# Nanobody changes at the surface of an archaeal DNA-binding protein

The target is an AbrB/MazE/SpoVT family DNA-binding domain-containing protein from Archaea.

Target sequence: MYAKVLKVVGVQGTSHYIVCKHFVAPAGEEIFAVLGEDRVLYVPIDSNVGKEYAVRIVKKTAWNIKKIKVGKVKTSAVYFIPKPFAKTLNIKKGDLVLVLGHDSSLEVIPIKVVVEKLGKFREPLLSS

Starting nanobody, numbered sequentially along its chain: QVQLQESGGGLVQAGGSLRLSCAASGSFFMVLRMGWYRQAPGKQRELVAHSIIALPPNYADSVKGRFTISRDNAKNTVYLQMNSLKPEDTAVYYCNAVGVGLSSDFEDYWGQGTQVTVSS

Here is the predicted structure of the unmutated complex.
């Protein structure tokens, strides 16, 4: 499992992406980018989850799913954030995101969401 | 899974200094927040200071200017430098860590505490 806080890079008004050492698929391969409620999920098209999203895209019911290609810079993967997803999540160039990589998925979570979730751990247990 | 090892507590005279440290070990993939809470006898546990990864530290008003939290992310270790100690700082100081576990859920862990006693 991979976990890192990374900066969103790109060209202002044009592209937003992250660079990390975790590959969910080989460079050049198409994967799904999925807009979640508070994050972006990246999954291989050939996964069980990816196959479900492929069916939804064919039916045109999945506005929150886009295909992207896994990029590469040296030994690192590049994950573009689709422009509508960056807009919905208010992700801008220079923002910090938490990147969580699993065997066949990657999550990109805005730091604002991380801070909000951490706020739920402010009360210590008083008993035992 | 995760274990927090606290050190640096003890007995000190008012006006003195102590440095607490807390190291997180085990199967955390990433520690997002580390911090210190304290509990004096007969009182509720209260926040002293915490450090969220990539953000400025946060302090309780009662310790601002006297205590300094610092963090070594490579070692998953947090430090609390306590200067100008007062008898009212006497408490058990608990280390707390919140991080990402194996399931991608956020999980918190607590140390067993270290006693800080400030004599007048």
């Amino acid at each position: 499992m991979y976990a890192k806080v990374l900066k969103v890079v790109g060209v202002q008004g044009t592209s937003h992406y992250i660079v990390c050492k975790h590959f969910v698929a080989p460079a050049g391969e198409e994967i799904f980018a999925v807009l979640g409620e508070d994050r972006v999920l990246y999954v291989p098209i050939d996964s069980n989850v990816g196959k479900e999203y492929a069916v939804r895209i064919v039916k045109k019911t999945a506005w929150n799913i886009k295909k992207i290609k896994v990029g590469k810079v040296k030994t690192s993967a590049v994950y573009f954030i689709p422009k509508p997803f960056a807009k919905t999540l208010n992700i801008k160039k220079g923002d910090l995101v938490l990147v969580l990589g699993h065997d066949s998925s990657l999550e990109v979570i805005p730091i604002k969401v991380v801070v909000e979730k951490l706020g739920k751990f402010r009360e210590p247990l008083l008993s035992s | 899974q995760v274990q927090l090892q606290e050190s640096g507590g003890g007995l000190v005279q008012a006006g003195g200094s102590l440095r607490l440290s807390c190291a997180a070990s085990g199967s955390f993939f990433m520690v997002l927040r580390m911090g210190w809470y304290r509990q004096a006898p007969g009182k509720q546990r209260e926040l002293v200071a915490h450090s969220i990864i990539a953000l400025p530290p946060n302090y309780a008003d009662s310790v601002k200017g006297r205590f300094t939290i610092s963090r070594d992310n490579a070692k998953n270790t947090v430090y609390l430098q306590m200067n100008s100690l007062k008898p009212e700082d006497t408490a058990v100081y608990y280390c707390n860590a919140v991080g990402v576990g194996l399931s991608s859920d956020f999980e918190d862990y607590w140390g067993q505490g270290t006693q800080v006693t400030v004599s007048s």

None of these binders was made or assayed, so all structures and outcomes are computed rather than measured.

## CDR1, CDR3 and the target's helical face

What happens when binder changes F29Y and F106Y each add a hydroxyl to a ring? F29 in CDR1 touches target M1, while F106 in CDR3 lies against target L98, V114, K117, L118 and F121.

Prediction: The modelled interface deteriorates, and the starting design remains the running best. Y29 keeps M1, but Y106 loses L98 and L118, perhaps because a hydroxyl is costly to bury beside leucines.

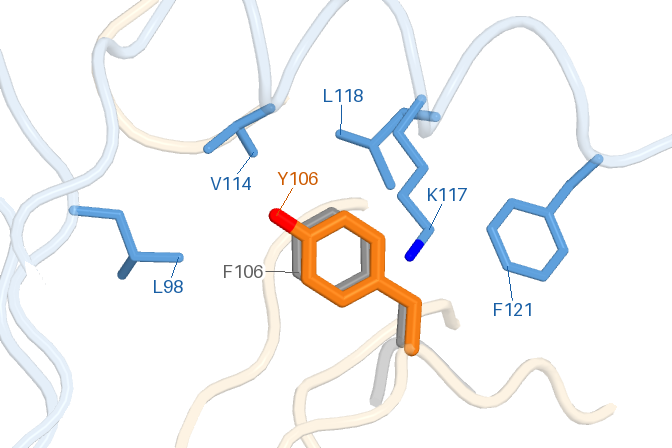
F106Y near target L98, V114, K117, L118 and F121, with the old side chain gray, the new one orange and target residues blue. Throughout, dashed lines are the polar contacts of just the one model drawn; some don't hold up in repeat predictions, and the text doesn't count them.

In CDR1, R33 rests on target L118 and F121 and hydrogen-bonds to their backbone. A54 in CDR2 only grazes target V5 and L96. How does R33L with A54I fare?

Prediction: This mutant is far inferior by the score and has no reliable placement on the target. Leucine's side chain cannot donate arginine's hydrogen bonds, a likely cause, although the larger I54 may contribute.

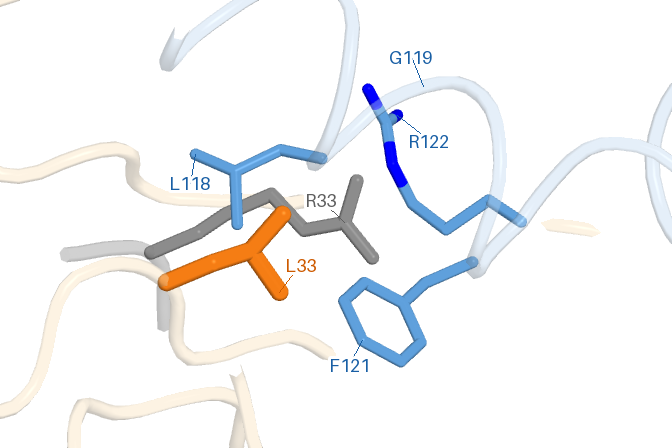
R33L beside target L118, F121 and R122.

L32 in CDR1 shares target L98 and L118 with the binder's F106. What follows from L32F and F106R?

Prediction: Binding is predicted to weaken greatly, and the bound arrangement becomes uncertain. Arginine would bring positive charge to a mostly nonpolar patch near target K117, and F32 may be too bulky.

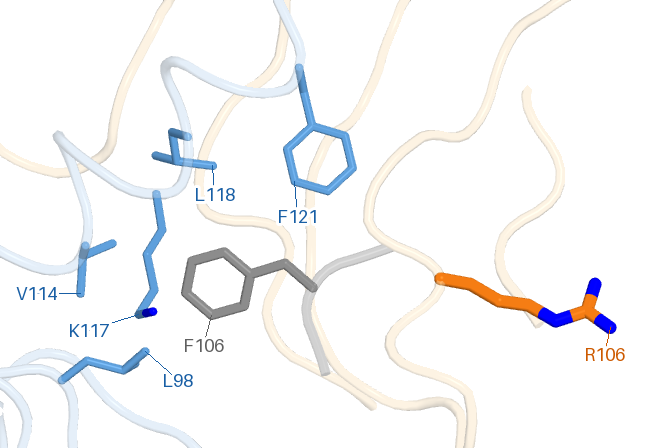
F106R laid onto the earlier design's pose, with target L98, V114, K117, L118 and F121.

M30 in CDR1 touches target A3 and K4, and S104 in CDR3 hydrogen-bonds to target H102. What do M30I and S104F do?

Prediction: The pair is inferior to the running best by the score. I30 keeps only A3, and F104 leans on H102 without the hydrogen bond. Either isoleucine's shorter reach or the lost polar contact could be responsible.

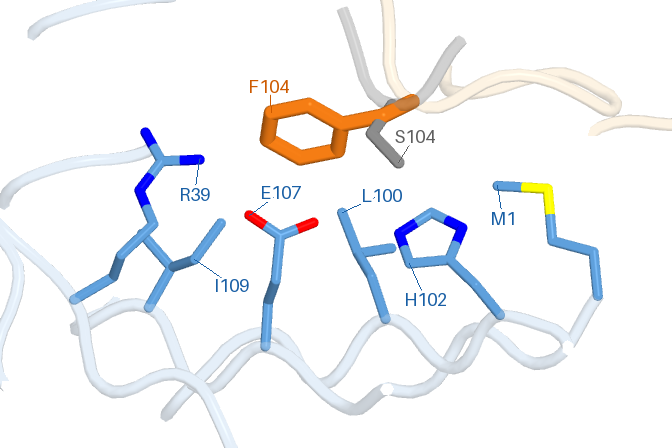
S104F among target M1, R39, L100, H102 and E107.

R33E reverses the charge of the binder residue that holds the backbone of target L118 and F121. V100P replaces a CDR3 valine touching target L100. What is their joint effect?

Prediction: They are predicted to weaken binding. E33 gives up the backbone bonds and forms a salt bridge with target R122, while P100 keeps L100 and adds target M1. The bridge may be a poor exchange, or proline may strain the loop.

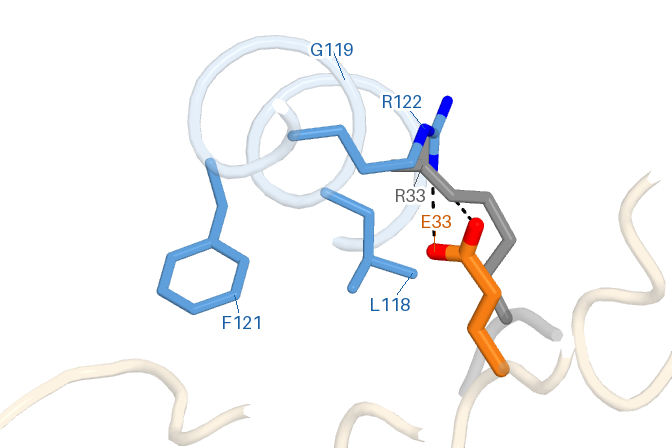
R33E near target L118, F121 and R122.

## CDR1 and CDR2 between strands and helix

Binder F29 meets target M1, and binder L32 sits against target L98 and L118. How does the interface respond to F29Y with L32Q?

Prediction: The modelled interface deteriorates sharply, leaving no dependable picture of the complex. An earlier mutant with F29Y still docked, so suspicion falls mainly on placing glutamine's polar amide against leucines.

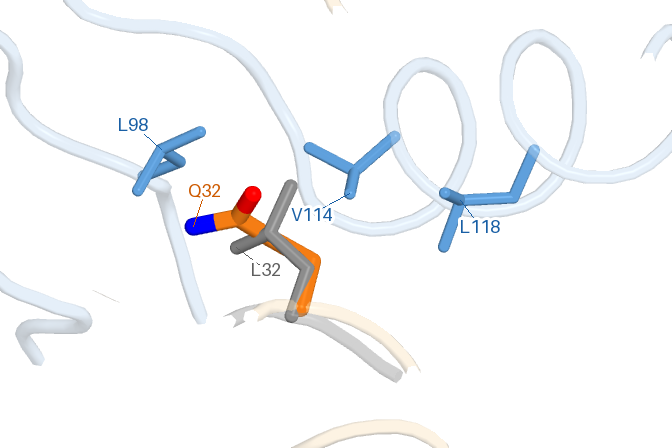
L32Q facing target L98, V114 and L118.

What if the same positions, facing target M1 and the L98 and L118 pair, stay nonpolar through F29L and L32M?

Prediction: By the score, this mutant is inferior. L29 retains M1, and M32 keeps both leucines and reaches target V5, but binder I53 loses V5. The longer methionine may displace its neighbour, though the missing ring at 29 could also matter.

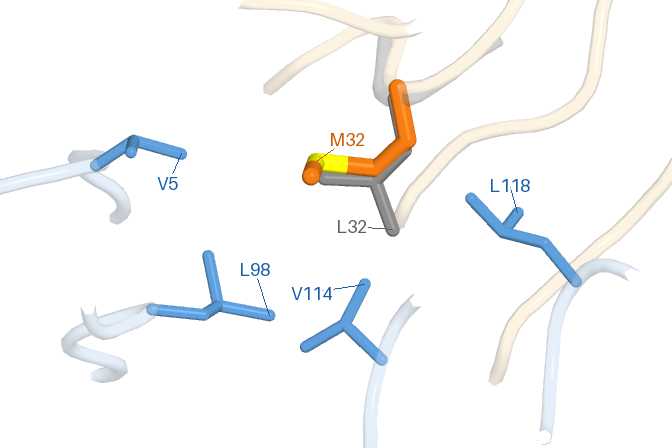
L32M with target V5, L98, V114 and L118.

I53 in CDR2 touches target V5, while binder R33 bonds to the backbone of target L118 and F121. What comes of R33V with I53W?

Prediction: The changes are predicted to weaken binding severely, and no clear binding mode emerges. Valine's side chain cannot supply the hydrogen bonds, and tryptophan may crowd the space beside V5.

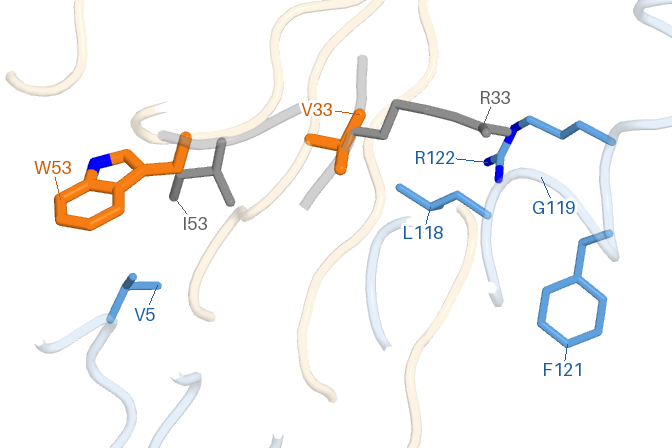
R33V and I53W with target V5, L118, F121 and R122.

R33K and E107D both preserve charge. Binder R33 holds target L118 and F121, whereas the binder's E107, in CDR3, merely brushes F121. How does this mutant compare?

Prediction: It is far inferior by the score and cannot be positioned with confidence. Charge alone seems insufficient, since lysine lacks arginine's broad, flat array of hydrogen-bond donors. An effect of D107 on loop shape cannot be excluded.

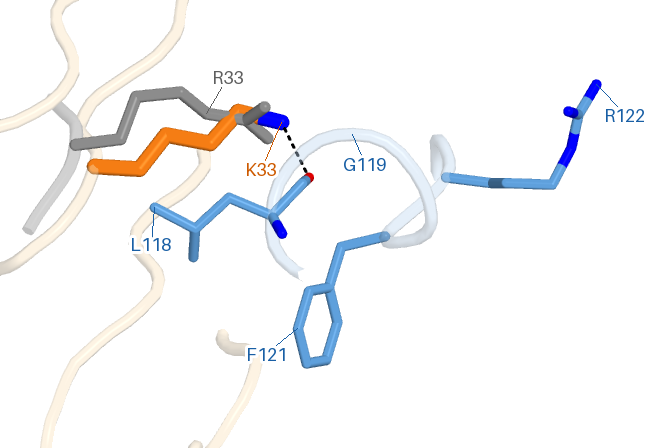
R33K beside target L118, F121 and R122.

Binder A54 scarcely reaches target V5 and L96, and G99 in CDR3 has no lasting target contact. What do A54V and G99V bring?

Prediction: The modelled interface improves, and this mutant becomes the running best, with both changes carried forward. V54 nestles against target V5, L96 and I111. Binder F29 gains target L100, G101 and H102, while binder L32 loses target L98 and R33 loses its packing against L118. V54 plausibly fills a small hydrophobic hollow. V99 still makes no steady contact but may restrain CDR3, so neither change can take sole credit.

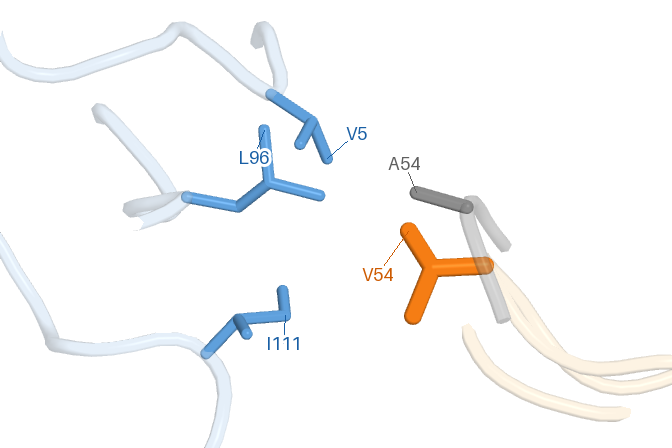
A54V among target V5, L96 and I111.

## The target's N-terminus and neighbouring strands

Binder F29 now contacts target M1, Y2, A3, L100, G101 and H102, and L102 in CDR3 also touches M1. What is the effect of F29I with L102E?

Prediction: Binding is predicted to weaken substantially. I29 retains only M1, which E102 hardly reaches. Isoleucine probably cannot cover the surface the ring spans, and glutamate is a poor partner for methionine's nonpolar side chain.

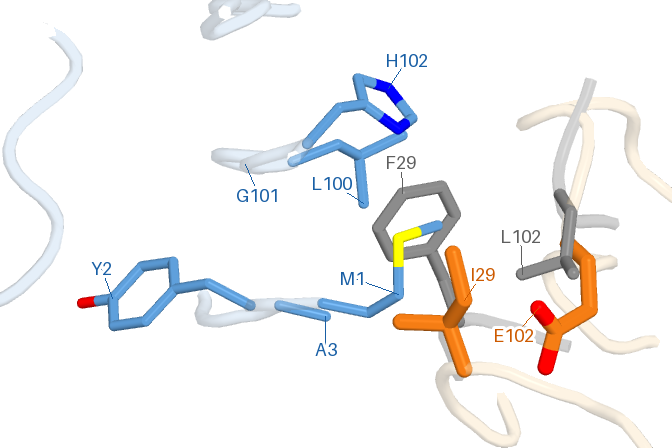
F29I and L102E with target M1, Y2, A3, L100, G101 and H102.

In the running best, S104 hydrogen-bonds to target E107, and F106 rests on target V114, K117 and F121. Where do S104D and F106L lead?

Prediction: The modelled interface deteriorates markedly. D104 hydrogen-bonds to target H102 but sits near the like charge of target E107. L106 loses V114, and binder F29 loses target L100 and G101. Repulsion and thinner packing are both plausible causes.

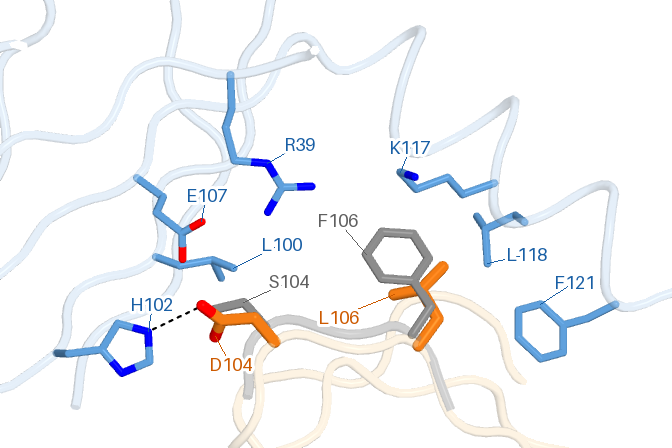
F106L and S104D with target H102, E107, K117 and F121.

F29L replaces the binder ring spanning target M1 to A3 and L100 to H102, and S104L replaces the serine bonded to target E107. How do they fare together?

Prediction: The score is essentially unchanged, and the running best stays. L29 keeps only M1 and A3, but L104 covers M1, L100 and H102. Binder F106 regains target L98, while binder L32, V54 and L102 lose target V114, V5 and M1, respectively. L104 may compensate by occupying surface that the ring vacates.

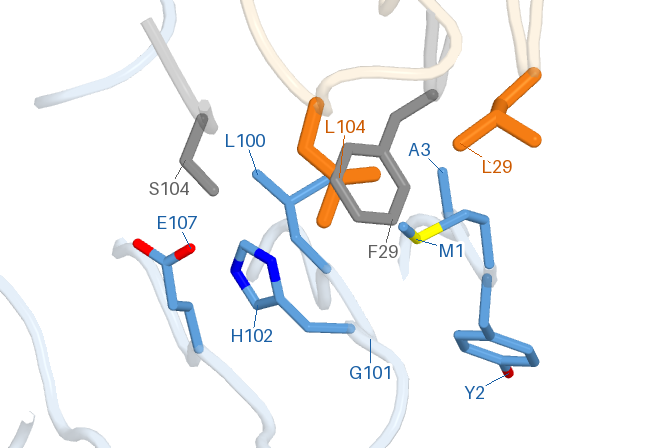
F29L and S104L with target M1, A3, L100, H102 and E107.

## Around target F121 and V5

In CDR3, D105 makes no persistent target contact and D108 touches target F121. What happens when D105E and D108E lengthen both side chains?

Prediction: The pair is predicted to strengthen binding, and both changes join the running best. E108 still touches F121 and E105 still has no regular partner, so the contacts do not explain the gain.

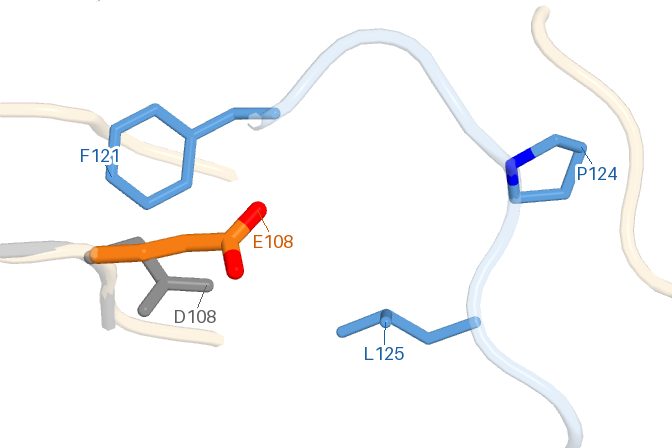
D108E near target F121, P124 and L125.

Binder I53 meets target V5, and binder F106 meets target V114, K117 and F121. What results from I53Y with F106Y?

Prediction: This mutant is far inferior by the score. Y53 keeps V5, but Y106 loses V114. Binder I52 gains target L118, while binder M30, V54 and L55 lose target K4, I111 and V115, respectively. The scattered losses suggest that the larger side chains shift the binder's seating.

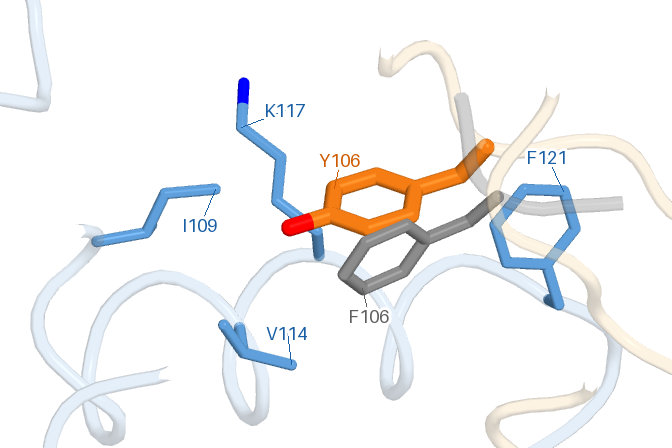
F106Y with target I109, V114, K117 and F121.

Binder R33 still bonds to the backbone of target L118 and F121, and binder V54 sits against target V5, L96 and I111. What do R33W and V54E do?

Prediction: They are predicted to weaken binding drastically, with no trustworthy bound structure. Tryptophan probably cannot reproduce arginine's bonding geometry, and glutamate would put a charge into a hydrophobic hollow.

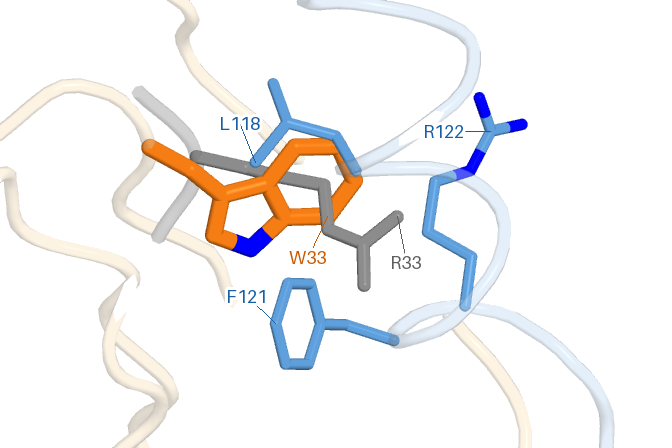
R33W beside target L118, F121 and R122.

## The whole interface

The best design overall carries A54V, G99V, D105E and D108E. It is far superior to the start by the score, and its interface is predicted with confidence.

Final sequence: QVQLQESGGGLVQAGGSLRLSCAASGSFFMVLRMGWYRQAPGKQRELVAHSIIVLPPNYADSVKGRFTISRDNAKNTVYLQMNSLKPEDTAVYYCNAVVVGLSSEFEEYWGQGTQVTVSS

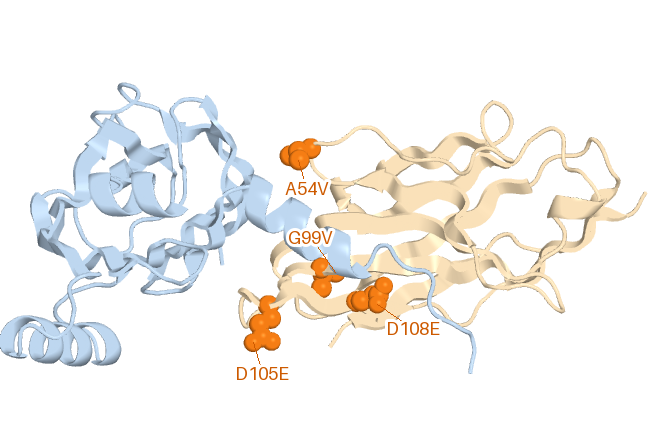
The final complex, with the target pale blue, the binder pale orange and A54V, G99V, D105E and D108E as orange spheres.

On the target's helical face, the predictions favor binder R33, bonded to the backbone of L118 and F121, alongside nonpolar L32 and F106. Every mutant replacing one of these is inferior, although each also carries a second change.

Along the target's strands, they favor binder F29 spread over the N-terminus and L100 to H102, with M30 beside it, I53 on target V5, and a compact valine at 54 against target V5, L96 and I111. A small, neutral serine at binder 104 suits target R39, H102 and E107, though leucine is tolerated together with F29L. V54 and V99 are supported only as a pair, as are E105 and E108.

The predictions argue against giving up R33's backbone bonds, putting polar or charged groups on the hydrophobic patches, crowding binder positions 32 and 53 with rings, or placing an acid beside target E107.